# Side-chain replacements in an antibody Fv against an RNA-binding S4 domain protein

The site on this RNA-binding S4 domain protein posed a mixed chemical problem. A loop rich in lysine and arginine lay beside a nonpolar patch, with acidic residues at the margins, so a binder had to accommodate both signs of charge as well as exposed hydrocarbon.

Target sequence: MIKFKLEGEFIPLIQLLKATALVQSGGEAQTVVEDGLVKYNGTVDYRKRLKVRVGDVIDFMGQKITVI

Starting Fv: VH: QVQLVQSGAEVKKPGSSVKVSCKASGGKLRNHLISWVRQAPGQGLEYLGEVLVAYNVDNYNKKFKGRVTITADKSTSTAYMELSSLRSEDTAVYYCARDSDKDPDEFVGFDYWGQGTMVTVSS VL: DVVMTQSPLSLPVTLGQPASISCRSSQSFLDRNGDTYLNWFQQRPGQSPRRLIYKVSDRDSGVPDRFSGSGSGTDFTLKISRVEAEDVGVYYCMQSFGQFDTFGQGTKLEIK

Predicted structure:
């Protein structure tokens, strides 16, 4: 389980995946989102530029990110 | 009203690098997505990449991966685009653009545009 | 990469008449959970581009209602119901659902 500290109000989903090192590139982040491998608060989400906020939980193939 | 003010025109030799700045005036870049696009003379628009200013996290058009670096300095509300190993084909106007304030659920880019920076690459 | 193909590339129009610009993508995103990220931009002579429409059909603030967008799948259209002199310029579609954003080639609208 990864805890990610937001410094602003929100971060785009694909940049969160890159910033937490779950993917190595923006292209990979986008591919996994497009392939439906990412859940936003329990539901698969395909929006690469989704605004992710404090209290959100991102699940990439069983690896969870809690945003704090 | 947000205005994006870019650095001035540049003339560069092949093989060198250029770094173009984009500074917010009348607004902030914090919590905003800054995208970079170019337009060769008489040609269409081409996306280069983007950065989220608060975290300095980037995403690039794979055509330019390895040559383009997009960064930001949140303390000065300034984003930067650096293009290395310049070729004559890189002669273009380079634009920065910022996302909208209007969508609560996602970033919607290219709402505000800078004035453009002409970069000329010639021997 | 998602390739965006516009037609026509040159569009002479009589003032007051309608205009229509087509944009076709090389990939369909019909089965996605979310919006279709297809945008339209106007670039007047000597100016920076300006976004007109986002998410296929949503008009930006200050954009006249004579501009409308439509389409789905791979086929998208920008319509101008009555062309005015200020509409001269180049129009670009852009997609944001691939790995990175790509633009169509542009359509130059001229008054004949």
């Amino acid at each position: 389980m990864i805890k990610f500290k937001l410094e602003g109000e929100f971060i785009p989903l694909i940049q969160l995946l890159k910033a937490t090192a779950l993917v190595q590139s923006g292209g990979e982040a986008q591919t996994v989102v497009e392939d439906g491998l990412v859940k936003y608060n329990g539901t698969v989400d395909y929006r690469k530029r989704l605004k992710v906020r404090v209290g959100d939980v991102i699940d990439f193939m069983g690896q969870k990110i809690t945003v704090i | 009203q947000v205005q994006l003010v870019q650095s001035g025109a540049e003339v560069k030799k092949p093989g060198s690098s250029v770094k173009v700045s984009c500074k917010a005036s009348g607004g902030k870049l914090r919590n905003h997505l800054i995208s970079w696009v170019r337009q060769a003379p008489g040609q269409g628009l081409e996306y280069l990449g983007e950065v989220l200013v608060a975290y300095n996290v980037d995403n690039y058009n794979k055509k330019f991966k390895g040559r383009v670096t997009i960064t930001a300095d949140k303390s000065t509300s300034t984003a930067y685009m650096e293009l290395s190993s310049l070729r004559s084909e890189d002669t273009a106007v380079y634009y920065c653009a910022r996302d909208s304030d209007k969508d609560p659920d996602e970033f919607v880019g290219f709402d505000y545009w800078g004035q453009g920076t002409m970069v000329t690459v010639s021997s | 990469d998602v390739v965006m193909t516009q037609s026509p590339l040159s569009l002479p129009v009589t003032l007051g008449q309608p205009a229509s610009i087509s944009c076709r993508s090389s990939q369909s995103f019909l089965d996605r959970n979310g919006d279709t990220y297809l945008n339209w931009f106007q670039q007047r002579p000597g100016q920076s581009p300006r976004r007109l429409i986002y998410k296929v059909s949503d008009r930006d603030s200050g954009v006249p209602d004579r501009f409308s967008g439509s389409g789905s799948g791979t086929d998208f259209t920008l319509k101008i119901s009555r062309v005015e002199a200020e509409d001269v310029g180049v129009y670009y579609c852009m997609q944001s659902f691939g790995q990175f954003d790509t633009f169509g080639q542009g359509t130059k609208l001229e008054i004949k």

All structures and binding changes described here were predicted by computation, and none was observed experimentally. Binder residues carry the prefix H: (heavy chain) or L: (light chain), target residues carry none, and numbering is sequential along each chain. Each design was made from, and compared with, the best one so far, called the baseline.

## 1. L:Gly98→Asp and L:Gln99→Trp

In CDR-L3, L:Gly98 and L:Gln99 made backbone hydrogen bonds to Lys48 and Gln30, respectively. In predicted binding, their replacement was neither a gain nor a loss relative to the baseline. Both bonds persisted and the tryptophan lay against Gln30, but the aspartate approached the like-charged Glu34, possibly offsetting the added packing.

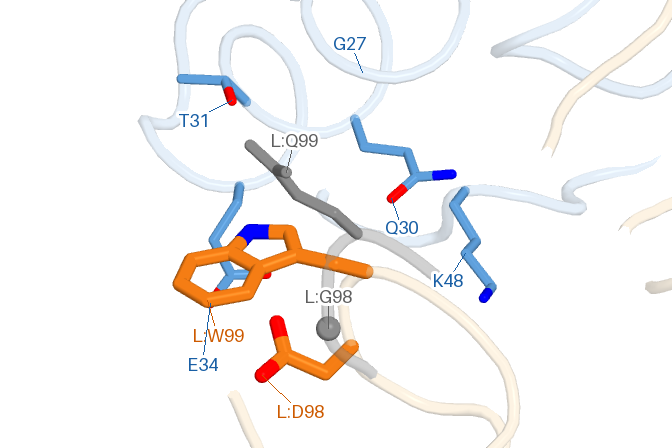
L:Gly98→Asp and L:Gln99→Trp near Gln30, Glu34 and Lys48, with old side chains gray, new ones orange and target residues blue. Each close-up shows one of several predicted models, with close polar atoms joined by dashes; the text counts only contacts that most of the models share.

## 2. L:Phe97→Ile and L:Phe100→Tyr

In the same loop, L:Phe97 grazed Glu34 and Lys48, and L:Phe100 grazed Gln30. With these replacements, the binder was predicted to grip the target about as well as before. The isoleucine only just reached Glu34, and the tyrosine Lys48, suggesting that both positions were peripheral.

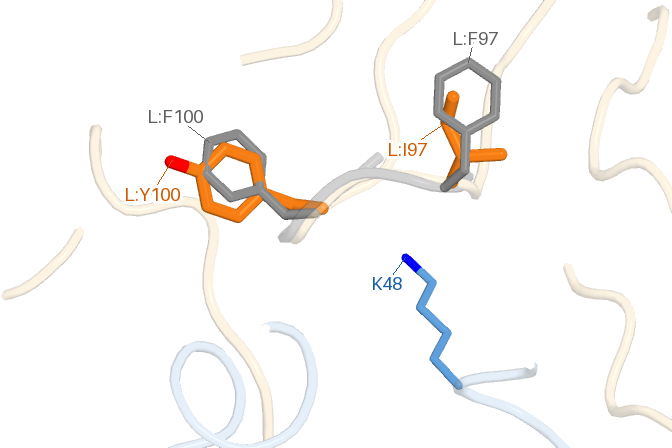
L:Phe97→Ile and L:Phe100→Tyr beside Lys48.

## 3. H:Val57→Tyr

H:Val57 in CDR-H2 rested against Gln15 on a target helix. Its replacement by tyrosine was computed to be binding-neutral. The ring lay on Ile14 instead, apparently trading one contact for another of similar worth.

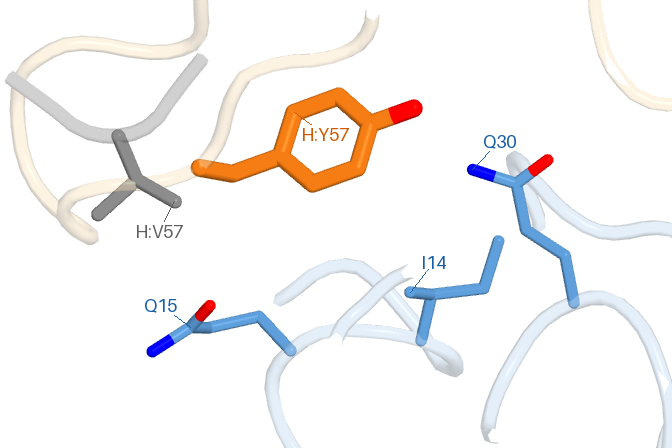
H:Val57→Tyr near Ile14, Gln15 and Gln30, with the old binder superimposed on the new pose.

## 4. H:Asp58→Glu and H:Gly109→Ile

H:Asp58 in CDR-H2 formed a salt bridge with Lys18, while H:Gly109 in CDR-H3 had no lasting target contact. With both replaced, the target was expected to be held more tightly, and this design became the baseline.

The glutamate kept the salt bridge and added a backbone hydrogen bond to Lys18, and the isoleucine packed against Arg49. Elsewhere, H:Leu33 met Pro12 and H:Asn59 met Ile14. A longer reach to the lysine and nonpolar cover for the arginine may both have helped, but their contributions were not separated.

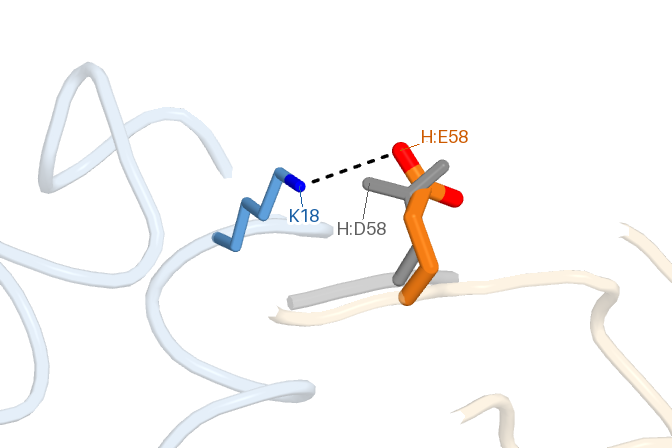
H:Asp58→Glu beside Lys18.

## 5. L:Asn33→Asp

L:Asn33 in CDR-L1 lay against Asp45 and hydrogen-bonded to the Tyr46 backbone. Introduced here, aspartate compromised the predicted affinity. It kept only a faint contact with Arg47, although other residues gained contacts. The likely cause was that an amide able to donate hydrogen bonds had become a negative charge near Asp45.

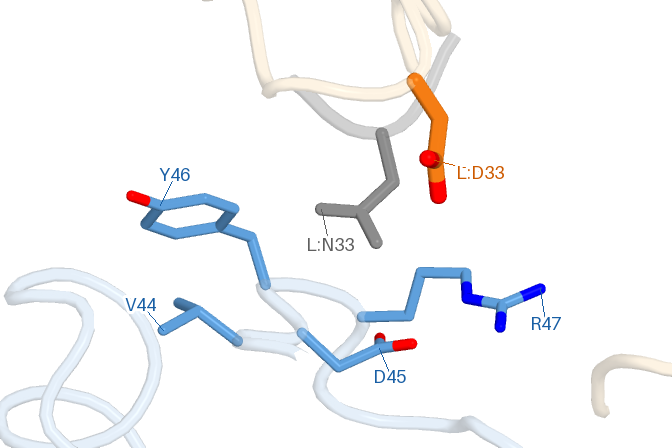
L:Asn33→Asp with Val44, Asp45, Tyr46 and Arg47.

## 6. L:Asp101→Gln

L:Asp101 in CDR-L3 formed salt bridges with Lys48 and Arg49. With glutamine there, the binder ended up binding worse in the model. A hydrogen bond to Arg49 took the place of the bridges, and the bonds from L:Asn33 to Tyr46 and L:Gln99 to Thr31 disappeared. A neutral amide apparently could not stand in for a charge facing this basic pair.

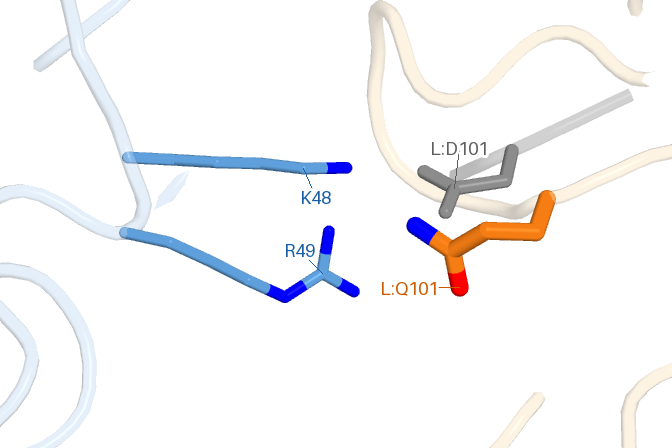
L:Asp101→Gln facing Lys48 and Arg49.

## 7. L:Gln27→Arg and L:Phe97→His

L:Gln27 in CDR-L1 made no consistent contact, and L:Phe97 brushed Glu34. In terms of modelled binding, the replacements left the design level with the baseline. The histidine stayed marginal, while the arginine formed a salt bridge with Glu34. An ion pair at the rim may have gained little over interaction with water.

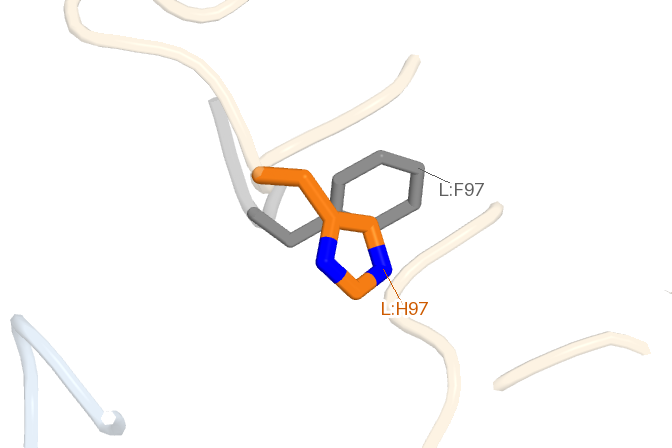
L:Phe97→His, with no target residue near enough to be drawn.

## 8. L:Asp101→Tyr

Tyrosine replaced the aspartate that paired with Lys48 and Arg49. This was a predicted loss for binding. The tyrosine lay along Arg49 and hydrogen-bonded to it, but the salt bridges were gone, as was that between H:Glu58 and Lys18. As with glutamine, the result pointed to a need for negative charge that extra packing did not meet.

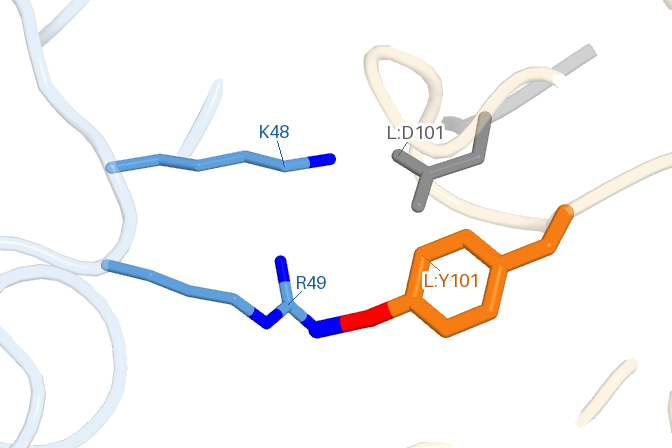
L:Asp101→Tyr facing Lys48 and Arg49.

## 9. H:Ala54→His

H:Ala54 in CDR-H2 scarcely reached Glu7. With histidine in its place, the target was expected to be held equally tightly. The ring settled against Glu7, but contact with a flexible polar side chain probably offered little.

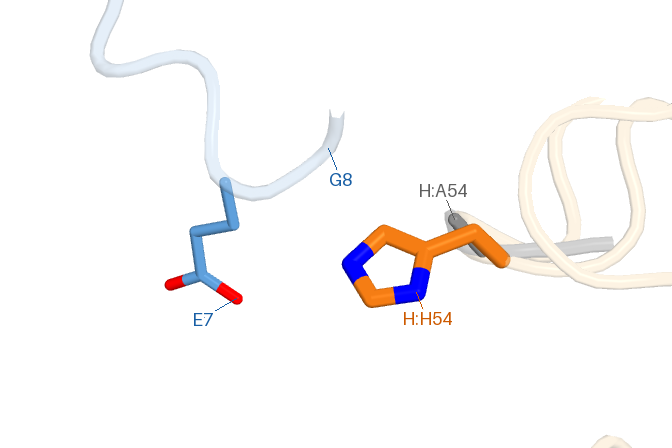
H:Ala54→His near Glu7 and Gly8.

## 10. H:Glu58→Tyr and L:Asp31→Val

H:Glu58 held Lys18 through a salt bridge and a backbone hydrogen bond, and L:Asp31 in CDR-L1 skimmed Tyr46. Introduced together, the replacements conserved the computed affinity. The new tyrosine made no stable contact, whereas the valine packed against Tyr46. Heavy-chain contacts also shifted, with H:Tyr55 gaining Pro12 as H:Leu33 lost it. Gains and losses may have cancelled.

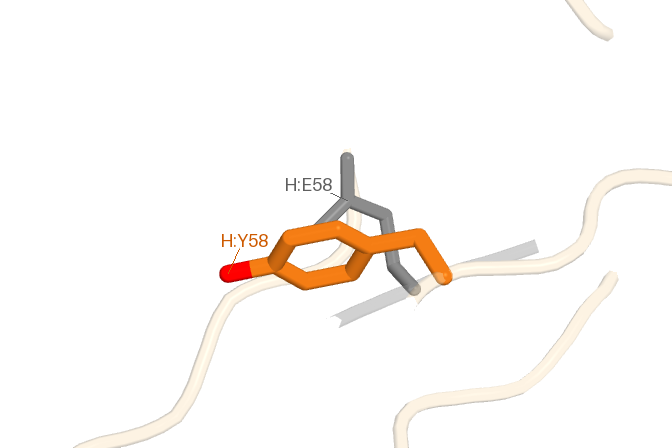
H:Glu58→Tyr, with the old binder superimposed on the new pose and no target residue near enough to be drawn.

## 11. H:Phe107→Asp and L:Asp101→Tyr

H:Phe107 in CDR-H3 nestled among Phe10, Ile11, Pro12, Arg49 and Lys51 and shared a backbone hydrogen bond with Arg49. L:Asp101 paired with Lys48 and Arg49. With both replaced, the binder ended up binding far worse in the model, and no reliable complex emerged. Because L:Asp101→Tyr alone had cost less, the further damage probably came from putting a carboxylate where the ring had covered nonpolar surface.

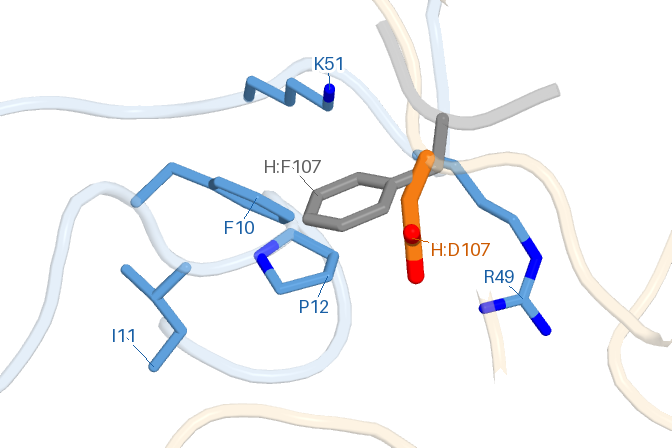
H:Phe107→Asp with Phe10, Ile11, Pro12, Arg49 and Lys51.

## 12. H:Ile109→Trp and L:Arg32→Phe

H:Ile109 lay against Arg49, and L:Arg32 in CDR-L1 against Tyr46. In predicted binding, these replacements were a large step backward from the baseline. The binder could not be placed with confidence, leaving its new contacts unknown. Tryptophan may have been too bulky beside Arg49, although the phenylalanine could also have contributed.

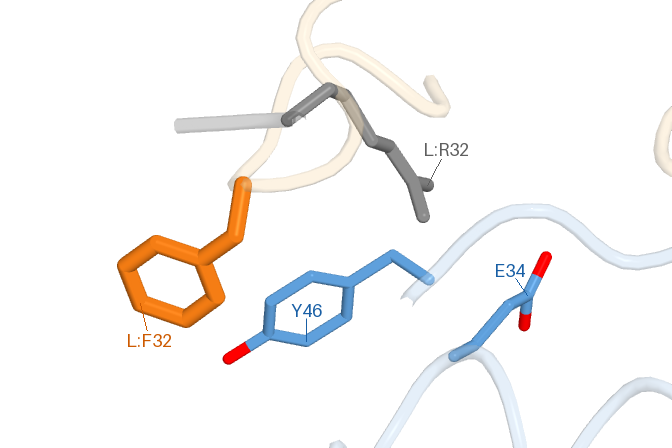
L:Arg32→Phe with Glu34 and Tyr46.

## 13. H:Ile109→Trp and L:Gln99→Tyr

H:Ile109 contacted Arg49, while L:Gln99 hydrogen-bonded to Thr31 and, through its backbone, to Gln30. With both replaced, the binder was predicted to grip the target far worse, and its placement was uncertain. Position L:99 had tolerated a large ring in design 1, so suspicion fell on the tryptophan shared with design 12, though it was never tested alone.

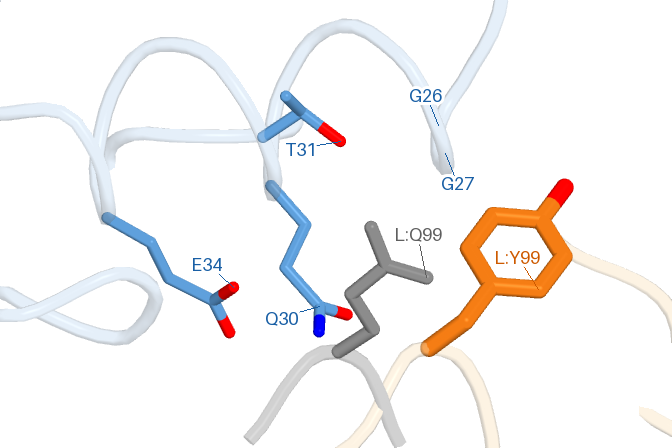
L:Gln99→Tyr near Gln30, Thr31 and Glu34.

## 14. H:Glu106→Asp and L:Ser96→Phe

H:Glu106 in CDR-H3 lightly touched Arg47, Arg49, Leu50 and Lys51, and L:Ser96 in CDR-L3 just reached Lys48 and Arg49. Replacing both was a large computed loss for binding. No dependable structure was available to explain it. A ring in place of the small serine may have crowded the basic loop, but the shortened acid could not be excluded as a cause.

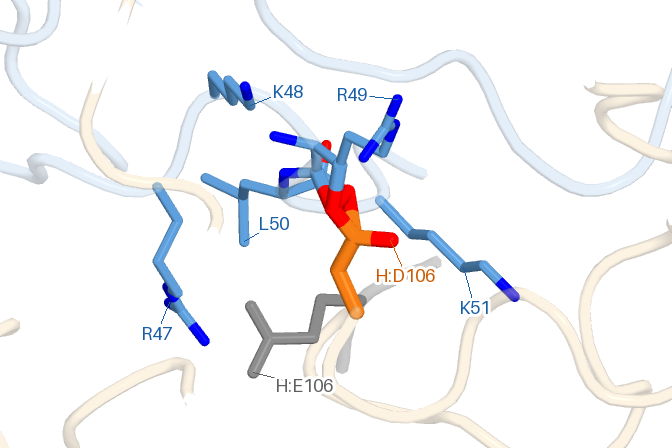
H:Glu106→Asp alongside the loop from Arg47 to Lys51.

## 15. H:Leu52→Phe

H:Leu52 in CDR-H2 rested on Ile11 and Pro12. With phenylalanine there, the target was expected to be held more tightly, and the replacement was carried into the baseline.

The ring retained both contacts and extended to Phe10 and Gln15. Nearby, H:Glu50 gained a hydrogen bond to Gln15, H:Val57 reached Lys18, and H:Tyr55 exchanged a bond to the Gly8 backbone for one to that of Lys5, while H:Asn31 lost its bond to Glu9. The broader side chain probably covered the nonpolar patch more completely.

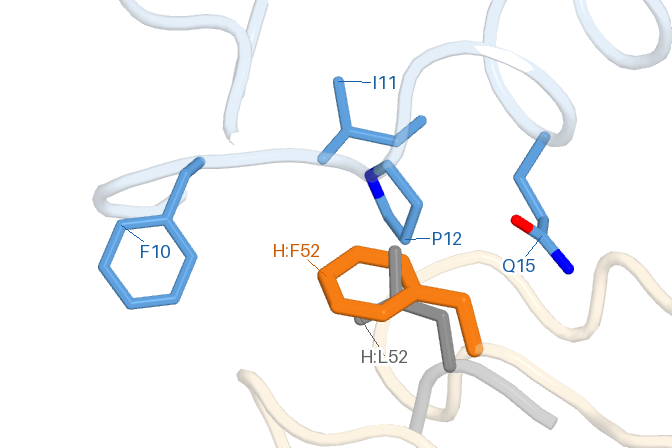
H:Leu52→Phe with Phe10, Ile11, Pro12 and Gln15.

## 16. H:Arg30→Phe and H:Asp103→Gln

H:Arg30 in CDR-H1 formed a salt bridge with Glu7 and bonded to its backbone. H:Asp103 in CDR-H3 used its own backbone to bond to Lys51. The replacements left the predicted affinity essentially unchanged. The phenylalanine lay over Glu7 and Gly8, perhaps compensating for the lost polar contacts, and the glutamine kept the Lys51 bond, which did not involve its side chain.

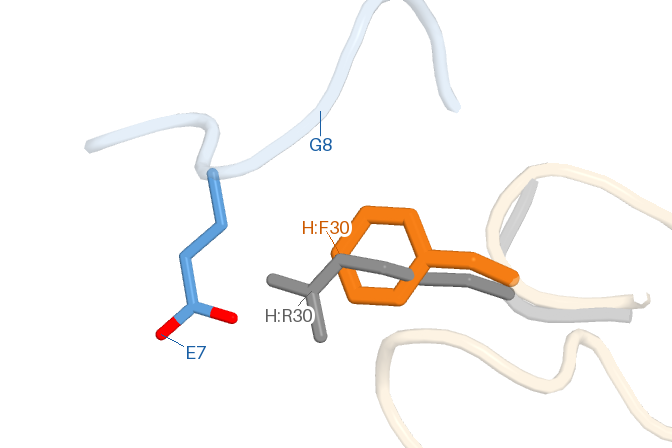
H:Arg30→Phe near Glu7 and Gly8.

## 17. L:Tyr37→Asn and L:Gly98→Arg

L:Tyr37 in CDR-L1 made glancing contact with Arg47, and the L:Gly98 backbone hydrogen-bonded to Lys48. With this pair replaced, the binder ended up binding better in the model and became the baseline.

The contacts did not explain the gain: the asparagine had no steady partner, and the arginine only brushed Glu34 and Lys48. Attraction to Glu34 or extra room near Arg47 was conceivable, but neither replacement was tested alone.

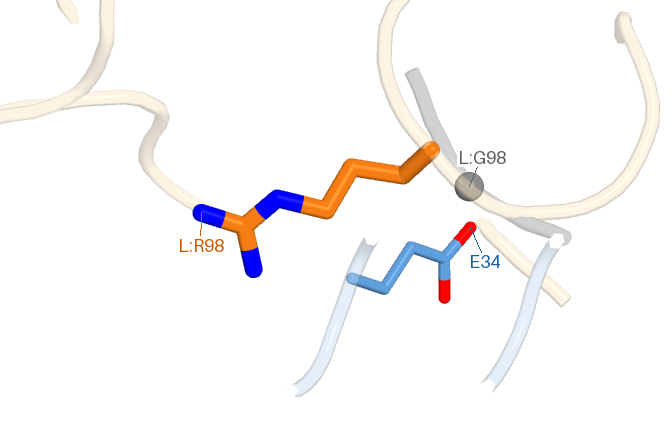
L:Gly98→Arg near Glu34.

## 18. H:Glu58→Leu and H:Pro104→Tyr

H:Glu58 made a salt bridge and a backbone hydrogen bond with Lys18, and the H:Pro104 backbone in CDR-H3 bonded to Arg53. In terms of predicted binding, the replacements were a step backward from the baseline. Both backbone bonds survived and the tyrosine packed against Arg53, but the salt bridge vanished, along with the bonds from H:Glu50 to Gln15 and H:Tyr55 to Lys5. Design 10 had lost the same bridge at no net cost, so these wider changes or the loss of proline's rigidity may have contributed.

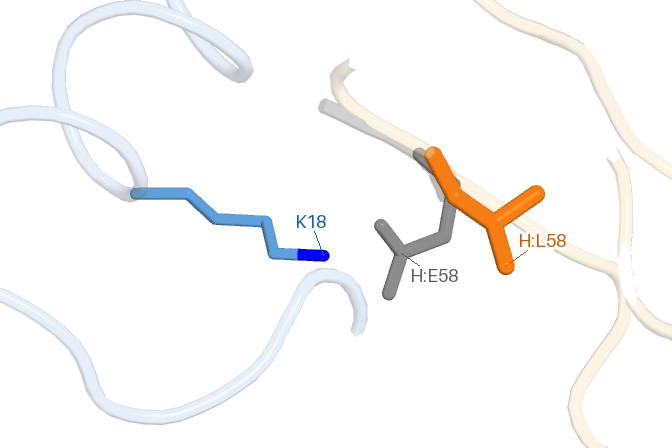
H:Glu58→Leu beside Lys18.

## The best design and what the predictions favored

Design 17 ranked highest and was predicted to bind far better than the starting Fv. It carried H:Leu52→Phe, H:Asp58→Glu, H:Gly109→Ile, L:Tyr37→Asn and L:Gly98→Arg, and its interface was modelled with confidence.

Final Fv: VH: QVQLVQSGAEVKKPGSSVKVSCKASGGKLRNHLISWVRQAPGQGLEYLGEVFVAYNVENYNKKFKGRVTITADKSTSTAYMELSSLRSEDTAVYYCARDSDKDPDEFVIFDYWGQGTMVTVSS VL: DVVMTQSPLSLPVTLGQPASISCRSSQSFLDRNGDTNLNWFQQRPGQSPRRLIYKVSDRDSGVPDRFSGSGSGTDFTLKISRVEAEDVGVYYCMQSFRQFDTFGQGTKLEIK

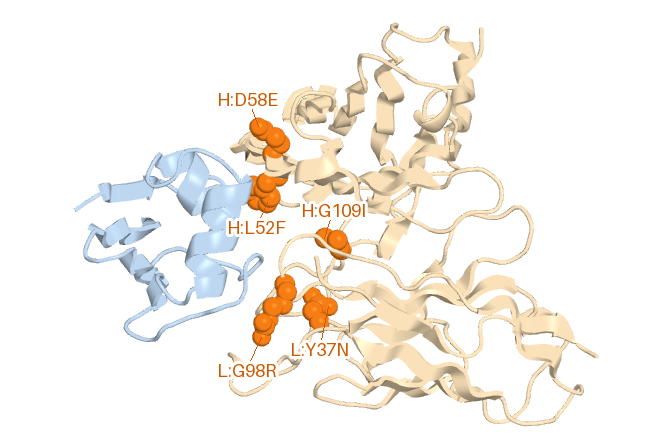
The final complex, with the target pale blue, the binder pale orange and side chains that differ from the start as orange spheres.

The predictions favored aromatic cover of the patch from Phe10 to Pro12, supplied by H:Phe52 and H:Phe107 and flanked by H:Leu33 and H:Tyr55. At the basic loop they favored a carboxylate at L:101 facing Lys48 and Arg49, with H:Glu50 also pairing with Arg49, and a neutral amide at L:33 to bond to the target backbone. CDR-H3 added backbone hydrogen bonds to Arg49, Lys51 and Arg53. Glutamate at H:58 with isoleucine at H:109, and asparagine at L:37 with arginine at L:98, were supported only as pairs.

Added contacts at the margins, around Glu7 and Gln30, brought no net predicted gain. The predictions argued against removing the charge at L:101, placing an acid at L:33 or H:107 and, less certainly, introducing bulky rings at H:109 or L:96 beside the basic loop.